Biochemist: How does a small helical binder grip a surface that mixes greasy side chains with exposed backbone and charged loops? Ours is an integron-associated effector binding protein domain-containing protein from a marine sediment metagenome.

The target: MDQIEHEIVNIDNKKMIVGVELANAEKMAGHILYMWVKLCPQLGKIKGAIDPSTLYGIWHQVDENGNHRKYLVGAEVNNIDSIPDGMQSVIISSGKYVKTTVIEHCGWIPKGWQSSGDWTKQNQMKSVLSKPFFEKYNTQQEVTEKYSVELYRPIE

The starting minibinder: DFSAYDAVYFLPWIFIILYNKRPSEEKVKRAAKTIYKEFGGNDSFREFLESLLEASKGNKKLSSAVRRVLEDPSVESIADLLRALLQ

A model of the two together, with the target as the first chain:
Amino acid sequence: MDQIEHEIVNIDNKKMIVGVELANAEKMAGHILYMWVKLCPQLGKIKGAIDPSTLYGIWHQVDENGNHRKYLVGAEVNNIDSIPDGMQSVIISSGKYVKTTVIEHCGWIPKGWQSSGDWTKQNQMKSVLSKPFFEKYNTQQEVTEKYSVELYRPIE
Amino acid sequence: DFSAYDAVYFLPWIFIILYNKRPSEEKVKRAAKTIYKEFGGNDSFREFLESLLEASKGNKKLSSAVRRVLEDPSVESIADLLRALLQ
């Protein structure tokens, strides 16, 4: 059964993420899939990875229309002193988030993000578009028709 | 509104999980059936495939598989695409 759940959480300390980034990603859905195809064999190049079983998809850098223009796929690191050629870094801000847990097929992630936005408005909260929105994937899940993905929406 | 969710269409959770677990042929075919059922005649799926084709120009096996789905969307051509993604 499909399940979407929301809760308010606080991220106490910023997170440093290193990975591969695509500019103008909102128009390039197939390029996003290909980024994951390219990233996964290169994960070993990321030094200082905190938890190699957890990967991040990060929407950041809002344009004049309120759209996130860049998408980074990567792993959390303990420092950004050494970034592999062809990779970039993004900081996930500390602060309050709406955490939305999606337990379903990949086709439900867009529904999860929509539900996150609707729930945020319903509860009289405001999204902080200038902060990264991100997805947290557990790579050790079983290959099934269901999986769990956490979506994080920054709020005031 | 203009949220991040508009850009997560066709996120590659299938690839992330499949890459890590190396599924049986039965699971690949079952995933292809699901994709075909959900998206097989959909203009958004064709648009996604055209984007993937552009991204994968330097990968002949993958781009050939994408072209086959664009030309003849079927359970079999989508299964071939999934196999190409896993290489």
């Amino acid at each position: 059964m499909d399940q979407i759940e929301h809760e308010i959480v606080n991220i106490d300390n910023k997170k440093m993420i290193v990975g591969v980034e695509l500019a103008n990603a909102e128009k390039m859905a197939g390029h996003i899939l290909y980024m994951w195809v390219k990233l996964c064999p290169q994960l070993g190049k990321i030094k200082g990875a905190i938890d190699p079983s957890t990967l991040y998809g990060i929407w950041h850098q809002v344009d004049e229309n309120g759209n996130h223009r860049k998408y980074l796929v990567g792993a959390e690191v303990n420092n950004i002193d050494s970034i592999p050629d062809g990779m970039q870094s993004v900081i996930i801000s500390s602060g309050k988030y709406v955490k939305t847990t999606v337990i379903e097929h990949c086709g439900w992630i867009p529904k999860g993000w929509q539900s996150s936005g609707d729930w945020t408005k319903q509860n009289q909260m405001k999204s902080v578009l200038s902060k990264p929105f991100f997805e947290k994937y557990n790579t050790q899940q079983e290959v099934t028709e269901k999986y769990s993905v956490e979506l994080y929406r920054p709020i005031e | 509104d203009f949220s991040a969710y508009d850009a997560v269409y066709f996120l590659p959770w299938i690839f992330i999980i499949l890459y890590n677990k190396r599924p049986s042929e039965e699971k690949v075919k079952r995933a292809a059936k699901t994709i075909y059922k959900e998206f097989g005649g959909n203009d958004s799926f064709r648009e996604f495939l055209e984007s993937l084709l552009e991204a994968s120009k330097g990968n002949k096996k993958l781009s050939s598989a994408v072209r086959r789905v664009l030309e003849d969307p079927s359970v079999e051509s989508i299964a071939d695409l999934l196999r190409a993604l896993l290489q």

Structural biologist: It has to cover the grease while satisfying the polar groups it buries. Every structure and outcome here is computed, not measured. Each trial alters the binder and is judged against the best design so far.

Biochemist: In the binder's first helix, Ile17 touches target Val143. I say I17V would impair recognition. True?

Structural biologist: Not true; predicted recognition improves, and we keep it. Valine still touches Val143, so the contacts don't explain the gain.

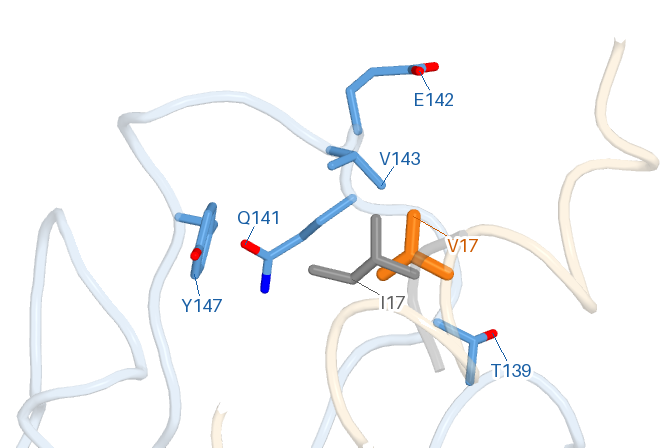
I17V near target Glu142 and Val143, with the old side chain gray, the new one orange and target residues blue. Throughout, dashed lines are the polar contacts of just the one model drawn; some don't hold up in repeat predictions, and the text doesn't count them.

Biochemist: Phe15 rests on target Trp36, Val37 and Cys40; in the third helix, Phe48 covers target Ala29, Gly30 and Leu33, and Glu54 meets His31. With F15R+F48W+E54K, would binding be poorer?

Structural biologist: Yes, far poorer in the prediction. The binder shifts, Arg15 turns to the backbone of target Gln141 and Glu142, Trp48 retains only Ala29, and Lys54 has no stable partner. Lost nonpolar cover is probably costly.

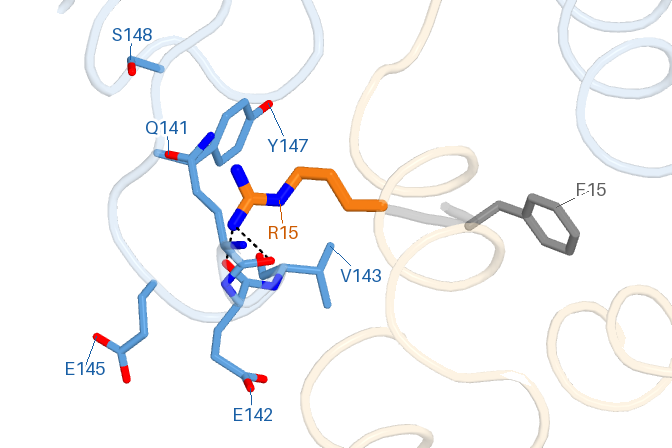
F15R by target Gln141 and Glu142, with the old binder overlaid on the new pose.

Biochemist: Lys21, in a loop, pairs with target Glu142, Ala31 grazes target Val143, and Leu52 covers target Gly30 and Leu33. Is K21R+A31L+L52N harmful or helpful?

Structural biologist: Predicted to be very harmful. Arg21 keeps the salt bridge and Leu31 meets Val143, but binder Asn52 and Phe48 both lose target Leu33, which may outweigh that.

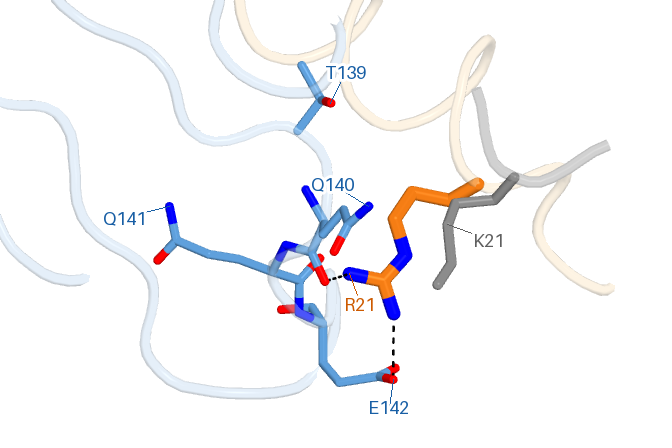
K21R beside target Gln140 and Glu142.

Biochemist: Trp13 lies against target Tyr137 and Tyr147. Is it true that W13N would impair recognition?

Structural biologist: True, and the modelled loss is large. Asn13 finds no lasting contact and the binder moves. A small amide probably cannot replace a broad nonpolar face against those rings.

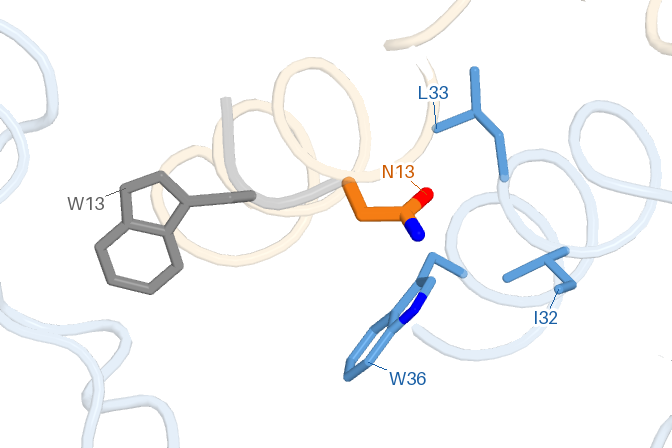
W13N with target Ile32, Leu33 and Trp36, the old binder overlaid on the new pose.

Biochemist: Suppose W13Y+L18M+L85F, where Trp13 meets those tyrosines, Leu18 target Val143, and Leu85, in the fifth helix, target Leu33. A poorer binder?

Structural biologist: Yes, predicted poorer. In a shifted pose, Met18 moves to target Val37 and Cys40, and Phe85 adds Val37. Tyr13 holds nothing steadily, so aromaticity alone seems insufficient.

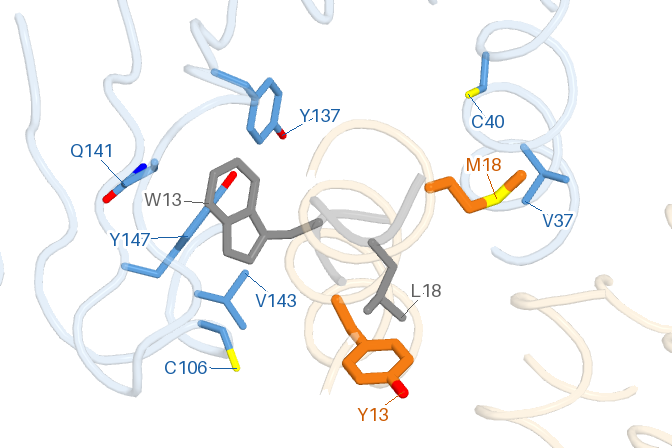
L18M and W13Y among target Val37, Cys40, Tyr137 and Tyr147.

Biochemist: Asp6 skims target Gly107 and Pro110. Tyr9 hydrogen-bonds to target Trp59 and Glu135 while touching Ile109 and Pro110, and Ser51 bonds to target Gly30's backbone. Does D6V+Y9K+S51N harm or help?

Structural biologist: The predicted harm is large. The binder shifts, Val6 loses contact, and Asn51 adds bonds to target His31. Lys9 pairs with target Glu145, apparently a poor trade for tyrosine's packing and bonding.

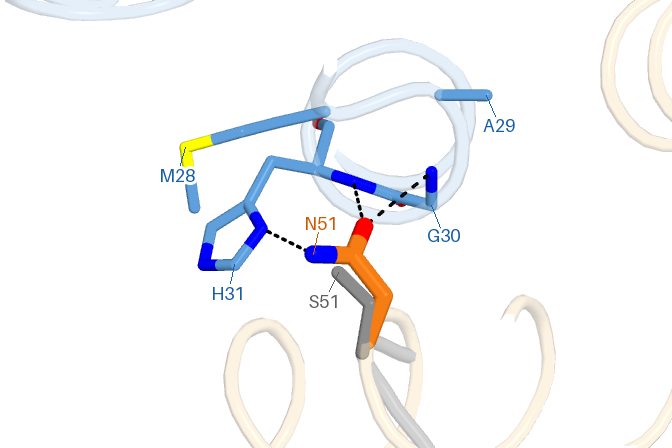
S51N near target Gly30 and His31.

Biochemist: Leu11 brushes target Leu33, Trp13 meets the target tyrosines, and Leu52 covers target Gly30 and Leu33. L11Y+W13Y+L52R would impair recognition: true?

Structural biologist: True, severely so by prediction. No reliable binding arrangement emerges, so contacts cannot be read. Putting a charge beside Leu33 is one possible cause.

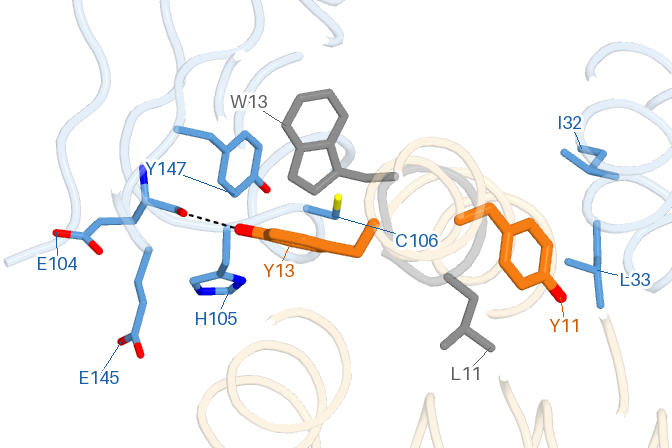
W13Y and L11Y with target Leu33, Cys106 and Tyr147.

Biochemist: Would W13S+F15V+L85V make a poorer binder? The old residues cover the target's two tyrosines, its Trp36 patch and its Leu33, respectively.

Structural biologist: Yes, it is expected to be poorer. The binder resettles with Ser13 against target Cys106, Ile109 and Tyr137, Val15 on Leu33, and Val85 just reaching Val37. Three smaller side chains likely bury less surface.

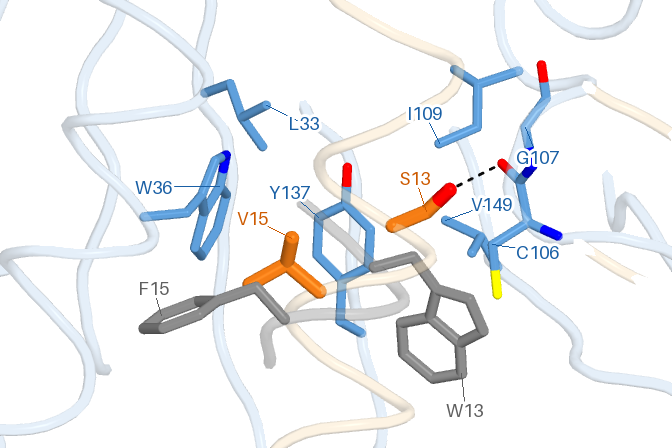
W13S and F15V near target Leu33, Trp36 and Tyr137.

Biochemist: Tyr9 bonds to target Trp59 and Glu135, Leu11 brushes target Leu33, Lys21 pairs with target Glu142, and Phe48 covers target Ala29, Gly30 and Leu33. Is Y9E+L11R+K21R+F48Y harmful or helpful?

Structural biologist: Very harmful, as modelled. In a new pose, Arg11 pairs with target Glu135, but Glu9 only skims target Pro110, Arg21 has no steady partner, and Tyr48 loses Gly30. Again, new charge pairs seem unable to compensate.

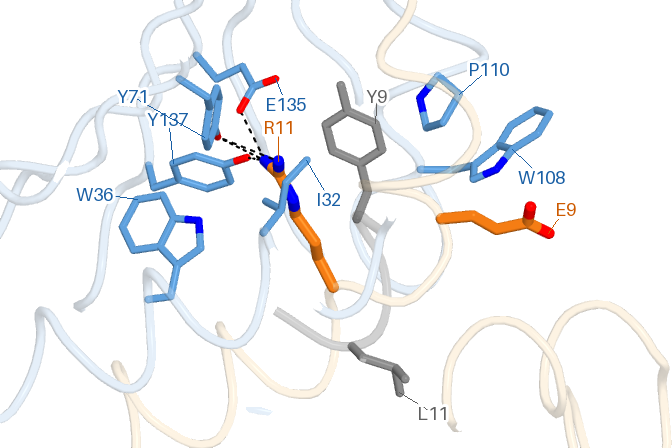
Y9E and L11R near target Pro110 and Glu135, with the old binder overlaid on the new pose.

Biochemist: Besides Tyr9's bonds and Ser51's bond to target Gly30, Phe10 touches target Cys106 and Gly107, and Glu38 grazes target His105. Would Y9L+F10R+E38L+S51I impair recognition?

Structural biologist: Yes, predicted recognition falls. Leu9 keeps only target Pro110, Arg10 only Cys106, and Leu38 nothing. Ile51 touches Gly30 and His31 as the pose shifts. The missing hydrogen bonds at 9 and 51 may matter.

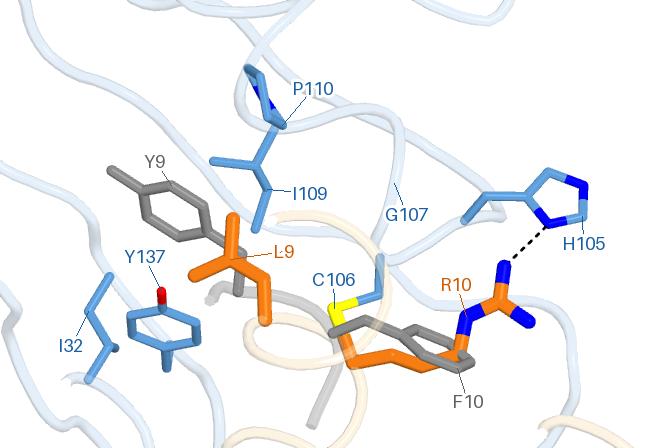
Y9L and F10R near target Cys106 and Pro110.

Biochemist: Val8 touches target Ala29 and Ile32, Phe10 target Cys106 and Gly107, Glu54 target His31, and Leu85 target Leu33. Suppose V8N+F10Y+E54D+L85M: poorer binding?

Structural biologist: No, better in the prediction, and all four carry forward. Asn8 keeps valine's contacts and bonds to the backbone of target Met28 and Gly30, while Met85 adds target Val37. Tyr10 and Asp54 touch only lightly. Satisfying exposed backbone plausibly helps, though no replacement is isolated.

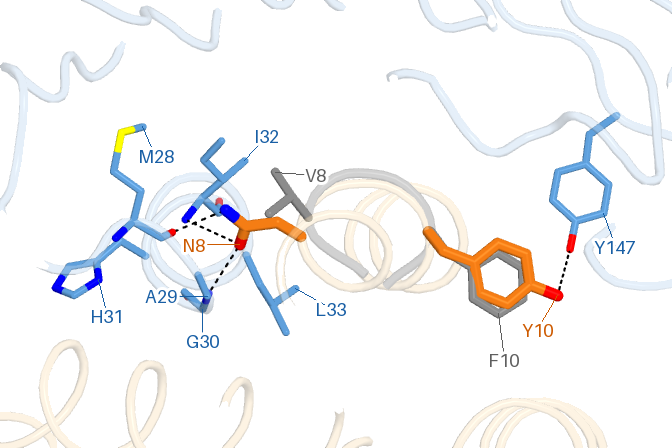
V8N and F10Y with target Met28, Gly30, Ile32 and Tyr147.

Biochemist: Tyr5 only grazes target Trp59 and Pro110. Is Y5M harmful or helpful?

Structural biologist: Harmful, the prediction says. Met5 sits more firmly on both, but the binder shifts, and its Asn8 and Ser51 lose bonds to target Gly30 and Ala29. The local gain seems to cost a better fit elsewhere.

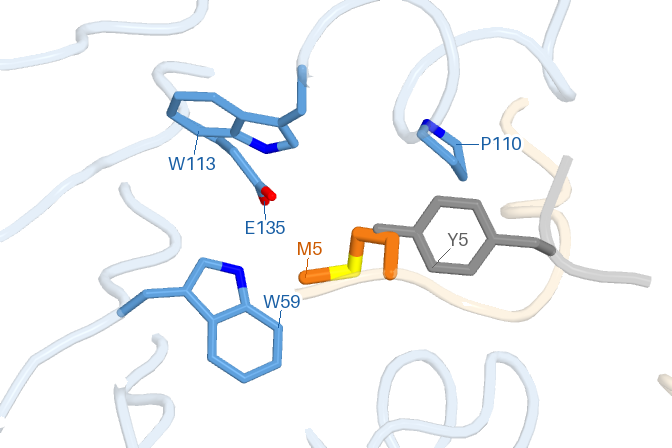
Y5M by target Trp59 and Pro110, with the old binder overlaid on the new pose.

Biochemist: Phe2 has no stable partner, Ala4 skims target Ala29, and Val17 touches target Glu142 and Val143. F2P+A4Q+V17Q would impair recognition: true?

Structural biologist: Not true; predicted recognition stays steady, and the best design so far stands. Pro2 and Gln4 hold nothing. Gln17 bonds to the backbone of target Asn138 and Gln141, perhaps offset by Asn8 losing target Gly30 and Ile32.

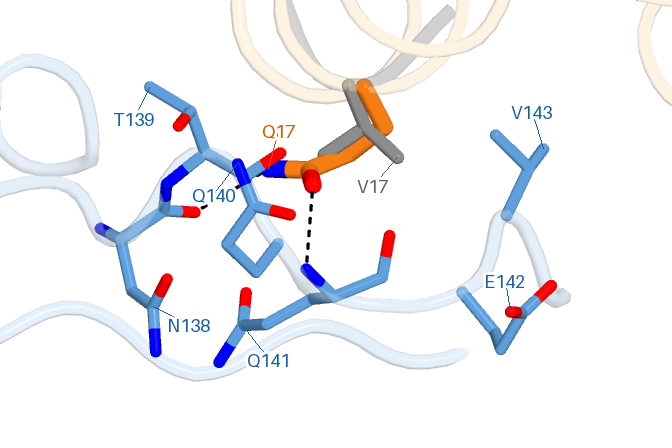
V17Q beside target Asn138, Gln141 and Val143.

Biochemist: Ile16 meets target Trp36 and Thr139, Leu18 meets target Val143, Glu38 is free, and Asp54 grazes target His31. Would I16V+L18F+E38V+D54H give a poorer binder?

Structural biologist: Yes, a far poorer one by prediction. Little changes locally, except that Phe18 hardly reaches Val143. Binder Asn8 and Ser51 each lose a backbone bond, but the contacts don't fully explain so large a drop.

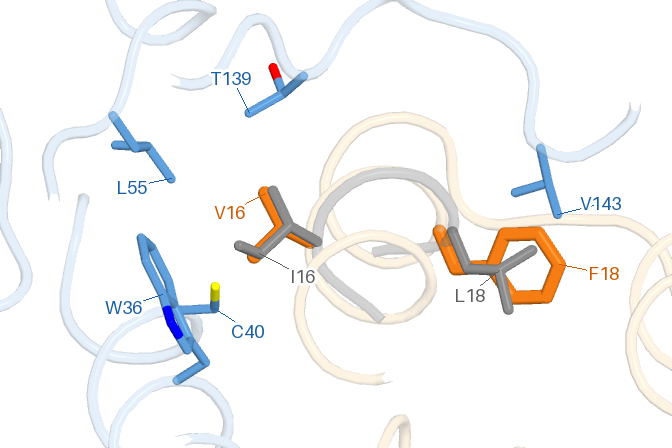
I16V and L18F near target Trp36, Thr139 and Val143.

Biochemist: Phe2 is free, Asn8 bonds to target Met28 and Gly30, and Phe48 and Leu52 share target Leu33. Does F2L+N8D+F48L+L52F harm or help?

Structural biologist: The modelled harm is large. The binder shifts, Leu2 reaches target Trp59 and Trp113, and Phe52 broadens its contacts, but Leu48 leaves Leu33 and Asp8 only skims target Pro110. Unlike asparagine, aspartate cannot donate a side-chain hydrogen bond, which may contribute.

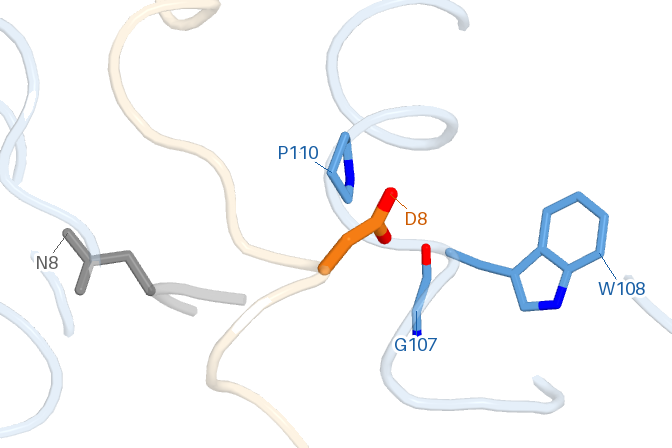
N8D near target Gly107 and Pro110, with the old binder overlaid on the new pose.

Biochemist: Asn8 makes those backbone bonds, Tyr10 brushes target Tyr147, Arg30 touches target Thr144, and Ser56 target Tyr34. Is it true that N8Y+Y10F+R30M+S56D would impair recognition?

Structural biologist: True, greatly so in the prediction. Met30 and Asp56 keep their partners and Phe10 meets target His105 and Cys106, but Tyr8 loses the bonds. Its ring may be too bulky there.

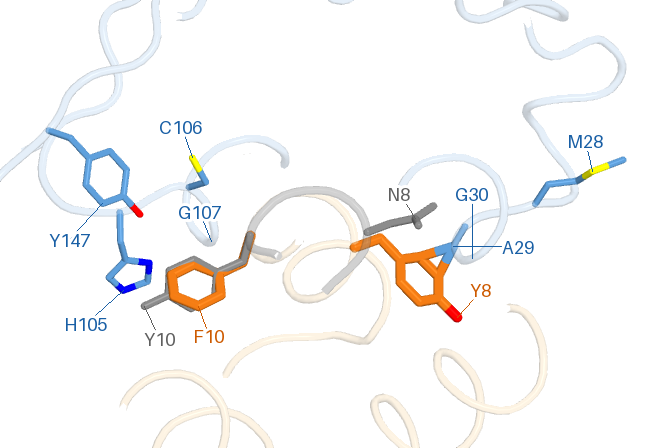
N8Y and Y10F near target Gly30, His105 and Cys106.

Biochemist: Trp13 touches target Tyr137, Gln141 and Tyr147, Glu38 is free, Ser51 bonds to target Ala29 and His31, and Leu62 meets target Tyr34. With W13L+E38I+S51N+L62I, is binding poorer?

Structural biologist: No, predicted about as good, so it isn't adopted. Ile38 stays free, Asn51 loses the bonds, and Ile62 touches lightly. Leu13 holds both tyrosines and adds target Cys106, suggesting that a sizeable hydrophobe can substitute for tryptophan.

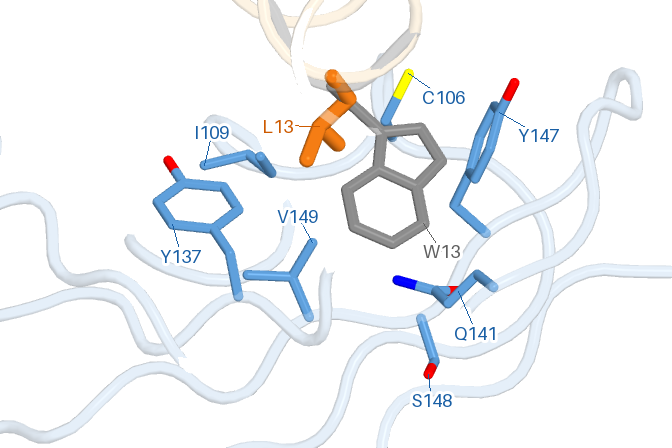
W13L among target Cys106, Tyr137 and Tyr147.

Biochemist: Tyr5 grazes target Trp59 and Pro110, Pro12 rests on target Leu33 and Trp36, and Ser51 bonds to target Ala29 and His31. Is Y5F+P12T+S51Q harmful or helpful?

Structural biologist: Predicted helpful, and we keep all three. Phe5 nestles against target Glu26, Ala29, Ile32 and Trp59, and Thr12 meets Trp36 and Tyr137. Gln51 bonds to the backbone of target Lys27, Ala29 and Gly30. Better burial and glutamine's longer reach may both contribute.

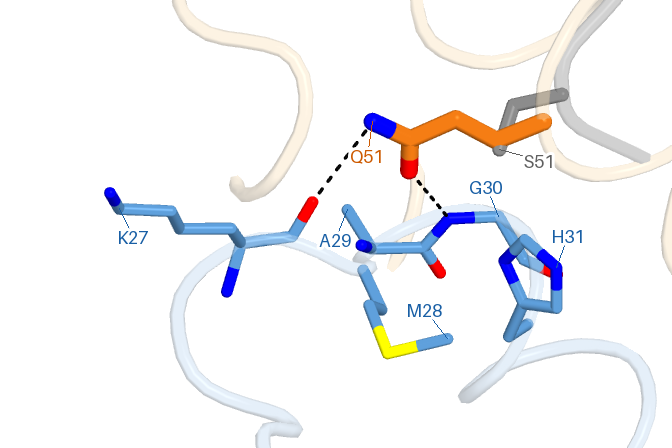
S51Q beside target Lys27, Ala29 and Gly30.

Biochemist: Which design is best overall?

Structural biologist: That one, carrying Y5F+V8N+F10Y+P12T+I17V+S51Q+E54D+L85M. Its modelled interface is confident, and it is predicted to bind far better than the start.

Its sequence: DFSAFDANYYLTWIFIVLYNKRPSEEKVKRAAKTIYKEFGGNDSFREFLEQLLDASKGNKKLSSAVRRVLEDPSVESIADLLRAMLQ

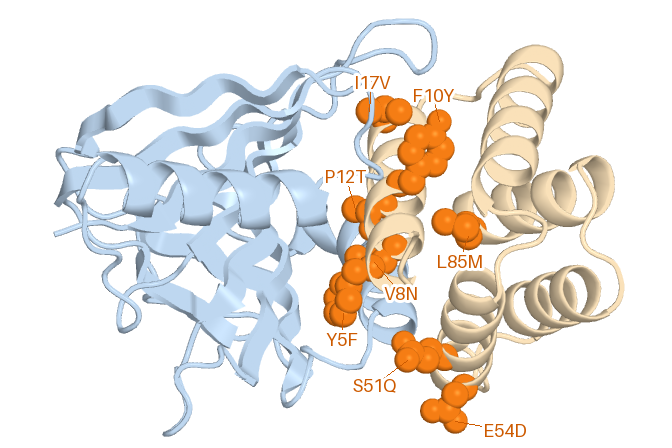
The final complex, with the target pale blue, the binder pale orange and side chains that differ from the start as orange spheres.

Biochemist: So what does this target want?

Structural biologist: The predictions favor a first helix with phenylalanine at 5, tyrosine at 9 bonding to target Trp59 and Glu135, a large hydrophobe at 13 against target Tyr147, and phenylalanine at 15 over target Trp36, Val37 and Cys40. Binder Phe48, Leu52 and Met85 cover target Leu33, while neutral amides at 8 and 51 bond to the nearby target backbone.

They disfavor asparagine at 13, methionine at 5, aspartate or tyrosine at 8, and charged or polar replacements at 9, 15 or 52, even when new polar contacts form. Only the first two warnings rest on single replacements; the others are inferred from combinations.